# Stepwise mutation of a minibinder against a putative pre-16S rRNA nuclease

The target was a putative pre-16S rRNA nuclease from Chloroflexota.

Target sequence: MRVLALDPGERRIGIAISDPTGTVARPLRTLVRKSKEDDLNTIASLVAEHDVGLVVIGQPLSLDGTKGPQARRIARYALALADHLPVPLVSWDERFTTAEAEEILHQNRRKKKNTPGLDAVAAAVILQRYLDSRSDE

Starting binder: QEEREEEILNSLQAMADYLEEVADENGDDGSFDEEKRKRFRDIFEEAVRRGASISEVYKDFIKLYFIQ

In silico complex, binder last:
């Protein structure tokens, strides 16, 4: 089944998608955030358009494993999204990666200015890590 | 072994294709220049040699493309 991944930032959401077998992730697009309702509708449209069977949302935890203000907002957003979508939604913990790449992705989520391509690439990293973790089972 | 190599190559191609598409949309050159192609090949060869996961390949690509 296809898996869609969301990497929510303050101003933008990075979106990635898997192949039909759920094995290889690729970047899909950047969603510039508007209203909560508009964002949820756009995501639901992508789920329908691509015949997505599962949505993964990244959870940017603090280094000590606690949720900061952004992580709590994302958790609330995930609940609303789960109620809105006709498919399951899974939260994915992003902490266990190399520090240098992780810092770039973390800073990008907070930036006002778009770095072309980076939002969706970050989402693809999250999705691929999720898919890799499943294949270990 | 060959299946793993194919997966790594497909992952890098998908990333490069997306970035080329984004560059075209923004009116940039859009070409994947020769220096970036060489770096792409270096990442691929290193990943095969050390048995890297696809997610590790993506992180190496991010460092190369967006840091340097």
């Amino acid at each position: 089944m296809r898996v869609l991944a969301l990497d929510p930032g303050e101003r933008r959401i990075g979106i990635a998608i898997s192949d039909p077998t759920g094995t290889v992730a690729r970047p899909l697009r950047t969603l510039v955030r508007k209203s909560k309702e508009d964002d949820l509708n756009t995501i639901a449209s992508l789920v329908a358009e691509h015949d997505v069977g599962l949505v993964v949302i990244g959870q940017p935890l603090s280094l000590d494993g606690t949720k900061g203000p952004q992580a709590r907002r994302i958790a609330r957003y995930a609940l609303a999204l789960a109620d809105h979508l006709p498919v399951p939604l899974v939260s994915w913990d992003e902490r266990f990666t190399t520090a240098e790449a992780e810092e770039i992705l973390h800073q990008n989520r907070r930036k006002k200015k778009n770095t072309p391509g980076l939002d969706a690439v970050a989402a693809a990293v999250i999705l691929q890590r999720y898919l890799d973790s499943r294949s270990d089972e | 072994q060959e299946e793993r190599e194919e997966e790594i190559l497909n992952s890098l191609q998908a990333m490069a294709d997306y970035l080329e598409e984004v560059a075209d949309e923004n009116g940039d050159d859009g070409s994947f220049d020769e220096e970036k192609r060489k770096r792409f090949r270096d990442i691929f060869e290193e990943a095969v040699r050390r048995g890297a996961s696809i997610s590790e390949v993506y992180k190496d690509f991010i460092k190369l493309y967006f840091i340097q």

Binding was never measured, and every structure and outcome here is a computational prediction.

## Step 1: F61L

F61L gave a poorer predicted binder than the starting design, which remained the template. Binder F61, in helix 3, had no lasting contact with the target, yet the leucine variant could not be placed reliably. The contacts did not explain this, though the ring may have supported the binder's own fold.

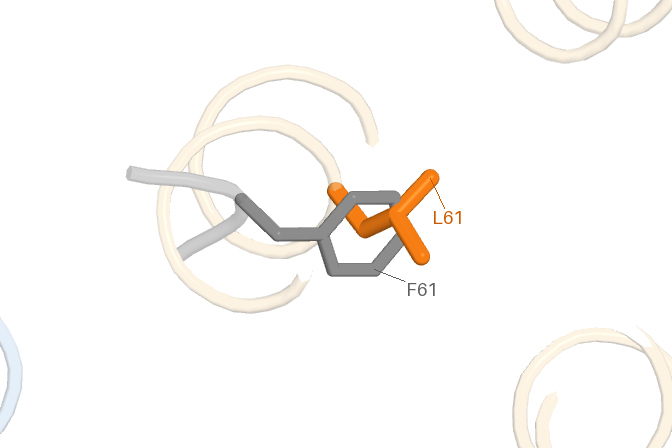
F61L, with the old side chain in gray and the new one in orange; target residues, otherwise blue, are too distant to appear. Dashes in these pictures mark polar contacts in a single prediction; a bond that most other predictions lack is treated as absent in the text.

## Step 2: S11A

S11A was expected to help, and the variant became the template. Serine and alanine at this helix 1 position both just grazed target V24, while binder Y18 gained a contact with target R29. Alanine favors helices more than serine does, so the benefit may have been indirect.

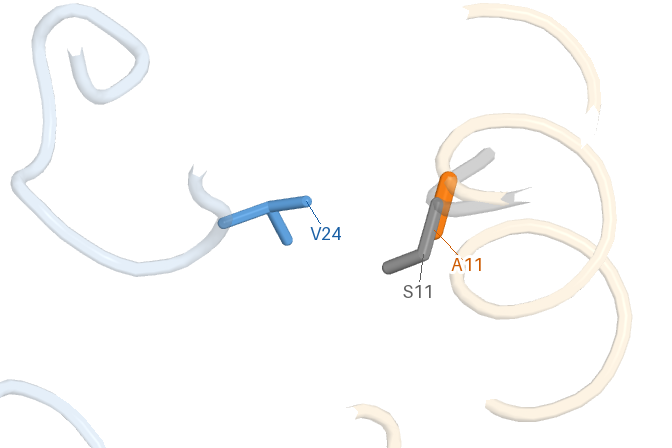
S11A beside target V24.

## Step 3: M15F/I54V/I67V

With M15F/I54V/I67V the modelled interface deteriorated, so the template was kept. Binder M15 in helix 1 had rested on target P27 and V121, I54 in helix 3 on target Q128, and loop residue I67 on target I104. The variant had no dependable binding mode, and the effect of the bulkier ring could not be separated from that of the two shortened side chains.

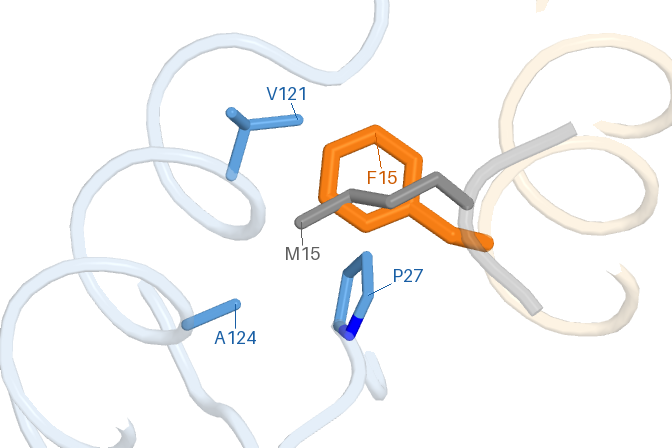
M15F with target P27, V121 and A124.

## Step 4: E7I/R39Q/I54T/Y58M

E7I/R39Q/I54T/Y58M produced a better predicted binder and was carried forward. In helix 1, E7 had only brushed target T23, whereas isoleucine packed against both T23 and V24, plausibly a better match for their methyl groups. In helix 3, M58 gave up the tyrosine's hydrogen bond to the target A25 backbone, but kept target V125 and Q128 and added A124.

Binder T54 still met target Q128, and position 39 in helix 2 stayed off the interface. Binder N10, S55 and K59 gained contacts with target V24, Q128 and V125, respectively. The broader packing may explain the gain, but no single mutation could be credited.

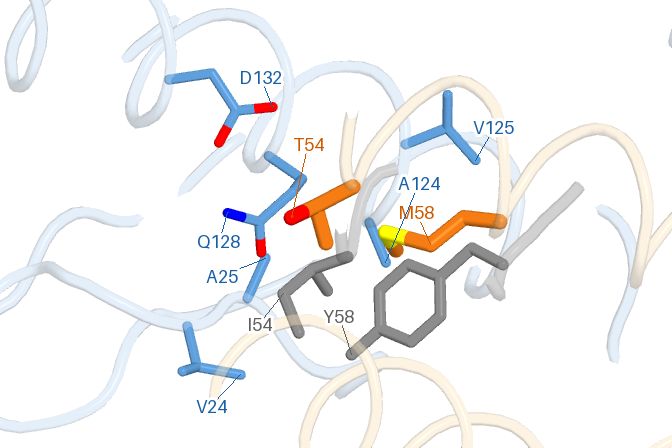
Y58M and I54T with target V24, A25, A124, V125, Q128 and D132.

## Step 5: A14E/D28N/R41E

A14E/D28N/R41E was expected to hurt badly and was dropped. Binder A14 in helix 1 had lain against target R26, while D28 in a loop and R41 in helix 2 had no persistent target partner. No trustworthy complex emerged, leaving it unclear whether the trouble arose at the interface or within the binder.

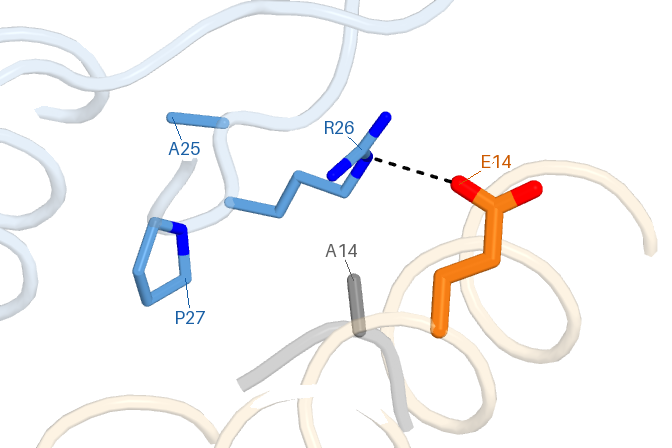
A14E with target A25, R26 and P27.

## Step 6: A14Q/Y18I/L19Q/K59M

A14Q/Y18I/L19Q/K59M made a far poorer predicted binder, and the template stood. All four positions had touched the target: A14 at R26, Y18 at P27, G117, A120 and V121, L19 at G117 and V121, and K59 at F96 and V125. The variant's placement was uncertain. Losing a ring and a leucine from helix 1 may have left that largely nonpolar patch poorly covered, though neither change was isolated.

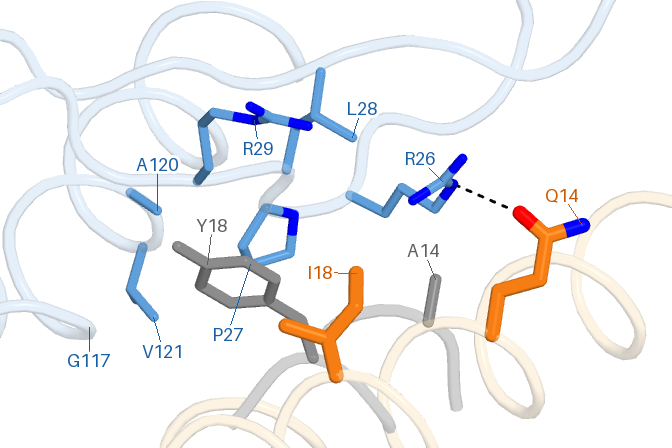
Y18I and A14Q with target residues including R26, P27, G117, A120 and V121.

## Step 7: I62V

I62V left predicted binding about the same and was not adopted. Valine in helix 3 reached target V121 just as isoleucine had, suggesting that the extra carbon mattered little. Binder K59 lost its contact with target V125, and binder Q68 its backbone hydrogen bond to target K113, at no clear cost.

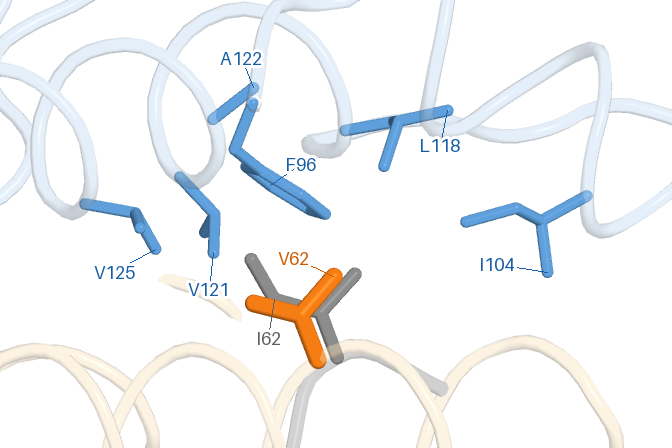
I62V with target F96, I104, L118, V121, A122 and V125.

## Step 8: I7V/Y18Q/K59V/K63R

The modelled interface of I7V/Y18Q/K59V/K63R deteriorated sharply, and the set was discarded. Binder V7 held target V24 but not T23, and Q18 retained target P27 and V121 but lost G117 and A120. V59 left target F96 and V125 and only skimmed E100. R63 had no stable partner, where K63 had formed a salt bridge with target E100.

Binder N10, L19 and V22 also lost contacts, although M58 gained target A25. The losses suggested a loosening along helix 1, with no single mutation identifiable as the cause.

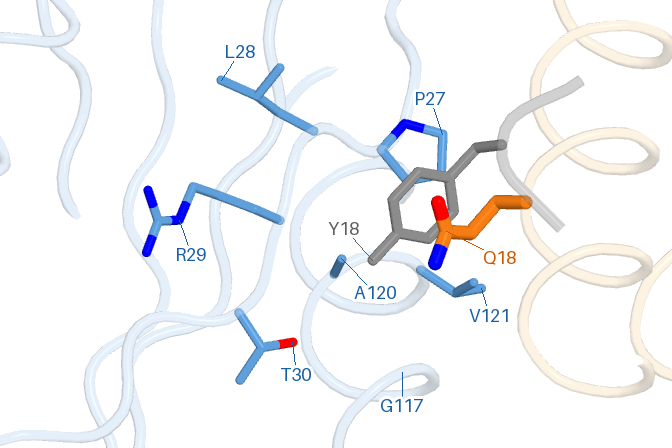
Y18Q with target residues including P27, G117, A120 and V121.

## Step 9: N10L/Y18F/K59L/F66Q

N10L/Y18F/K59L/F66Q was a poorer predicted binder and did not replace the template. Binder L10 stayed on target V24, F18 kept the tyrosine's partners and added target L28, and L59 added target A101 and L105.

In helix 3, however, F66 had spanned target I104, T115, L118 and V121, and glutamine retained only L118. Binder Q68 also lost its backbone bond to target K113. Removing the ring from this hydrophobic patch may have outweighed the added packing.

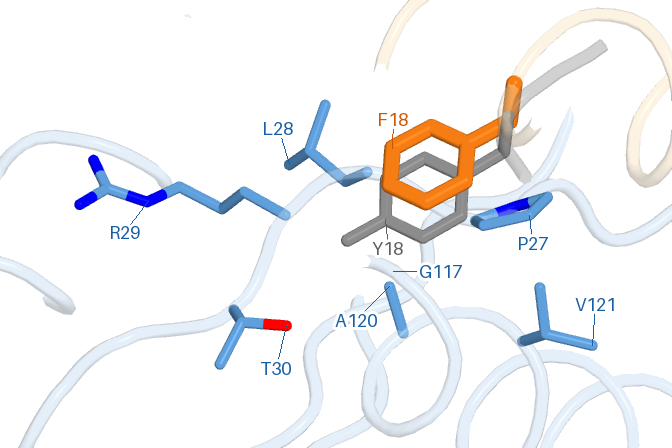
Y18F with target residues including P27, L28, G117, A120 and V121.

## Step 10: Q1S/A14E/I62V

With Q1S/A14E/I62V the modelled interface improved, giving a new template. The contacts offered no explanation: binder residue 1 remained free of the target, E14 packed against target R26 as alanine had, and V62 stayed on target V121. Glutamate near arginine could be electrostatically favorable, but no salt bridge appeared. Since A14E was tolerated here, the loss in step 5 probably involved D28N or R41E.

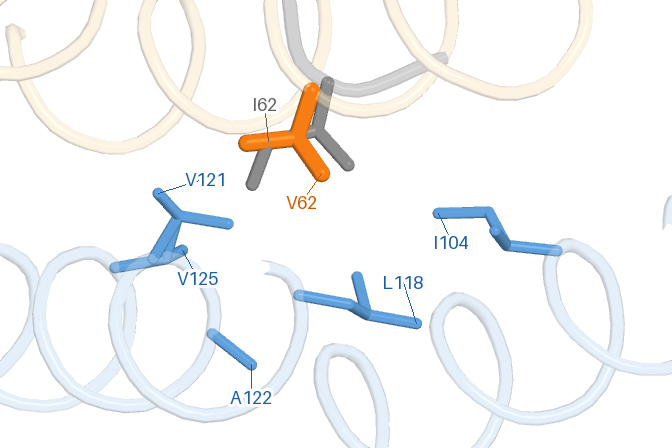
I62V with target I104, L118, V121, A122 and V125.

## Step 11: V22L

V22L alone was expected to hurt severely and was rejected. Binder V22 in helix 1 had sat against target P116 and G117, and with leucine no convincing arrangement was found. Packing against glycine brings a side chain close to the target backbone, so there may have been no room for a longer one.

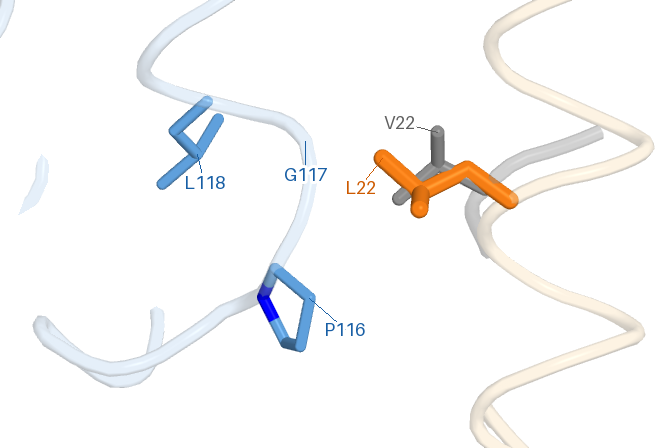
V22L with target P116, G117 and L118.

## Step 12: I7Y/E14W/V22I

I7Y/E14W/V22I yielded a much poorer predicted binder, leaving the template unchanged. Binder I7 had contacted target T23 and V24, E14 target R26, and V22 target P116 and G117. With all three enlarged, the binder could not be positioned with confidence. Crowding along helix 1 was a reasonable inference, though it could not be pinned on one site.

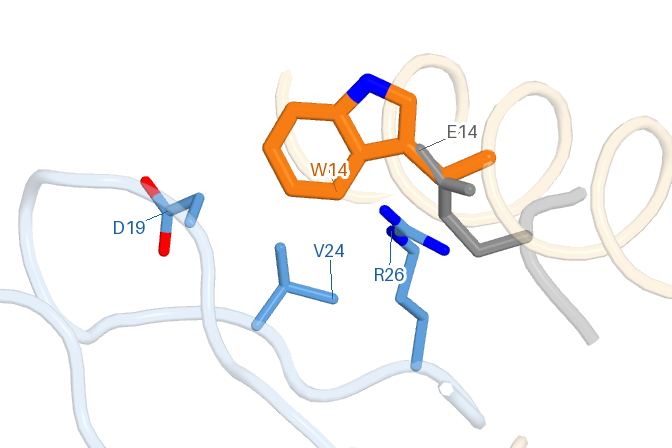
E14W with target D19, V24 and R26.

## Step 13: I7V/K63R/F66Y

I7V/K63R/F66Y was a better predicted binder and became the template. Binder V7 kept target T23 and V24. Where K63 had simply packed against target E100, arginine formed salt bridges with E100 and E103. Y66 lost target V121 but preserved the packing on I104, T115 and L118 and the backbone bond to N108, while adding hydrogen bonds to the backbone of target P116 and L118.

These polar links plausibly outweighed the contacts lost by binder L19 with target G117 and binder K59 with target E100. The credit belonged to the set, and I7V and K63R had behaved differently in step 8, so context seemed to matter.

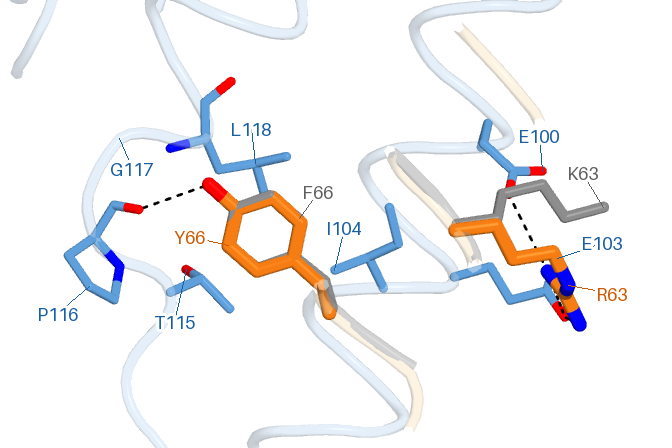
F66Y and K63R with target residues including E100, E103, I104, T115, P116 and L118.

## Step 14: Y66E

Y66E made the modelled interface deteriorate greatly, so tyrosine stayed. Glutamate touched only target L118 and made none of the former hydrogen bonds. Binder R63 lost its bridge to target E100, and I67 came away from target I104 and Q107. New contacts from binder Y18, L19 and N26 did not compensate. A charged side chain was probably a poor substitute for a ring on this nonpolar surface.

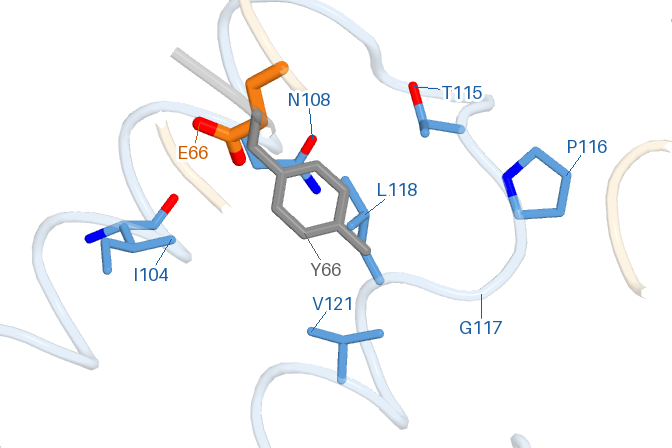
Y66E with target residues including I104, N108, T115, P116 and L118.

## Step 15: E14Y/Y18V/R63N

E14Y/Y18V/R63N was expected to hurt considerably and was not kept. Binder E14 had met target R26, Y18 had covered target P27, G117, A120 and V121, and R63 had paired with target E100 and E103. The new complex was too uncertain to interpret. Valine and asparagine may have lacked the reach of the residues they replaced, and extra bulk at position 14 could also have contributed.

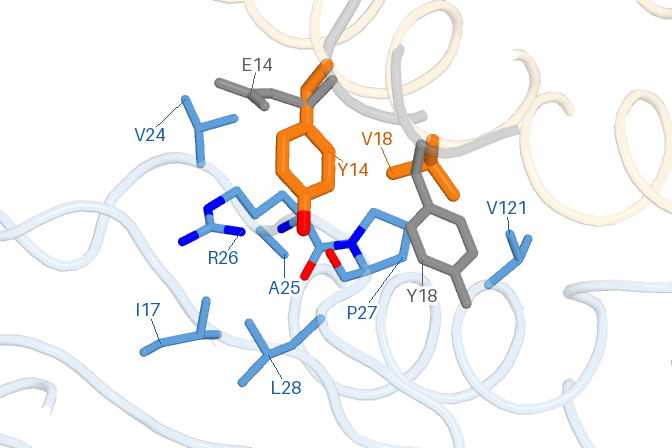
Y18V and E14Y laid onto the template's pose, with target residues including V24, R26, P27 and V121.

## Step 16: M15F

M15F by itself gave a far poorer predicted binder, and methionine was retained. Phenylalanine kept target P27 and V121 and added R26, but the binder shifted. Among the gains were a salt bridge from binder E14 to target R26 and a hydrogen bond from Y18 to the target G117 backbone. Meanwhile binder V7, N10 and Y18 lost target T23, V24 and V121, respectively. The rigid ring apparently displaced helix 1 where flexible methionine had fitted, which may also have contributed in step 3.

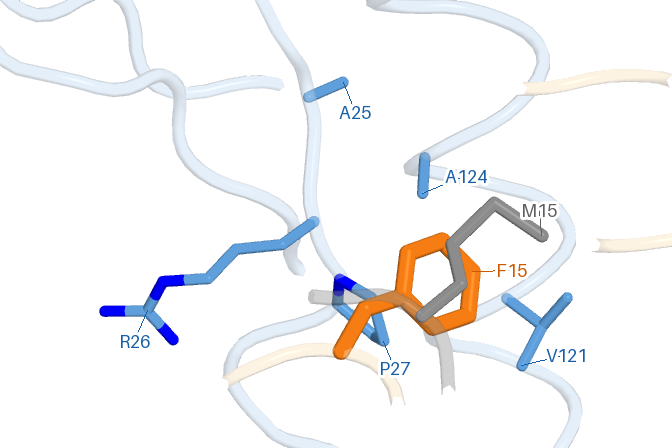
M15F with target A25, R26, P27, V121 and A124.

## The resulting design

The best design came from step 13. It was a far better predicted binder than the start, had a confidently modelled interface, and carried Q1S/E7V/S11A/A14E/R39Q/I54T/Y58M/I62V/K63R/F66Y.

Final binder: SEEREEVILNALQEMADYLEEVADENGDDGSFDEEKRKQFRDIFEEAVRRGASTSEVMKDFVRLYYIQ

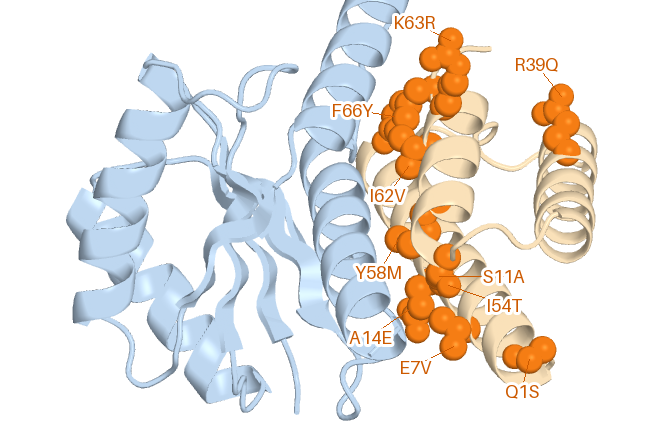
The final complex, with the target in pale blue, the binder in pale orange and side chains that differ from the start as orange spheres.

## What this target wants from a binder

On binder helix 1, the predictions favored closely sized, mostly nonpolar side chains: valine or isoleucine at 7 for target T23 and V24, methionine at 15 for target P27 and V121, and valine at 22 for target P116 and G117. Binder Y18 and L19 completed the packing around target V121. Every set replacing Y18 fared worse, although it was never changed alone.

On helix 3, they favored M58 against target A124, V125 and Q128, valine or isoleucine at 62 against target V121, and a positive residue at 63 facing target E100 and E103. Binder S55 added hydrogen bonding to target D132. Position 66 called for an aromatic ring against target I104, T115 and L118, with tyrosine also able to bond to the target backbone.

The clearest changes to avoid, each predicted to hurt on its own, were a ring at 15, the longer leucine at 22, glutamate at 66 and leucine in place of F61, even though F61 lay outside the interface.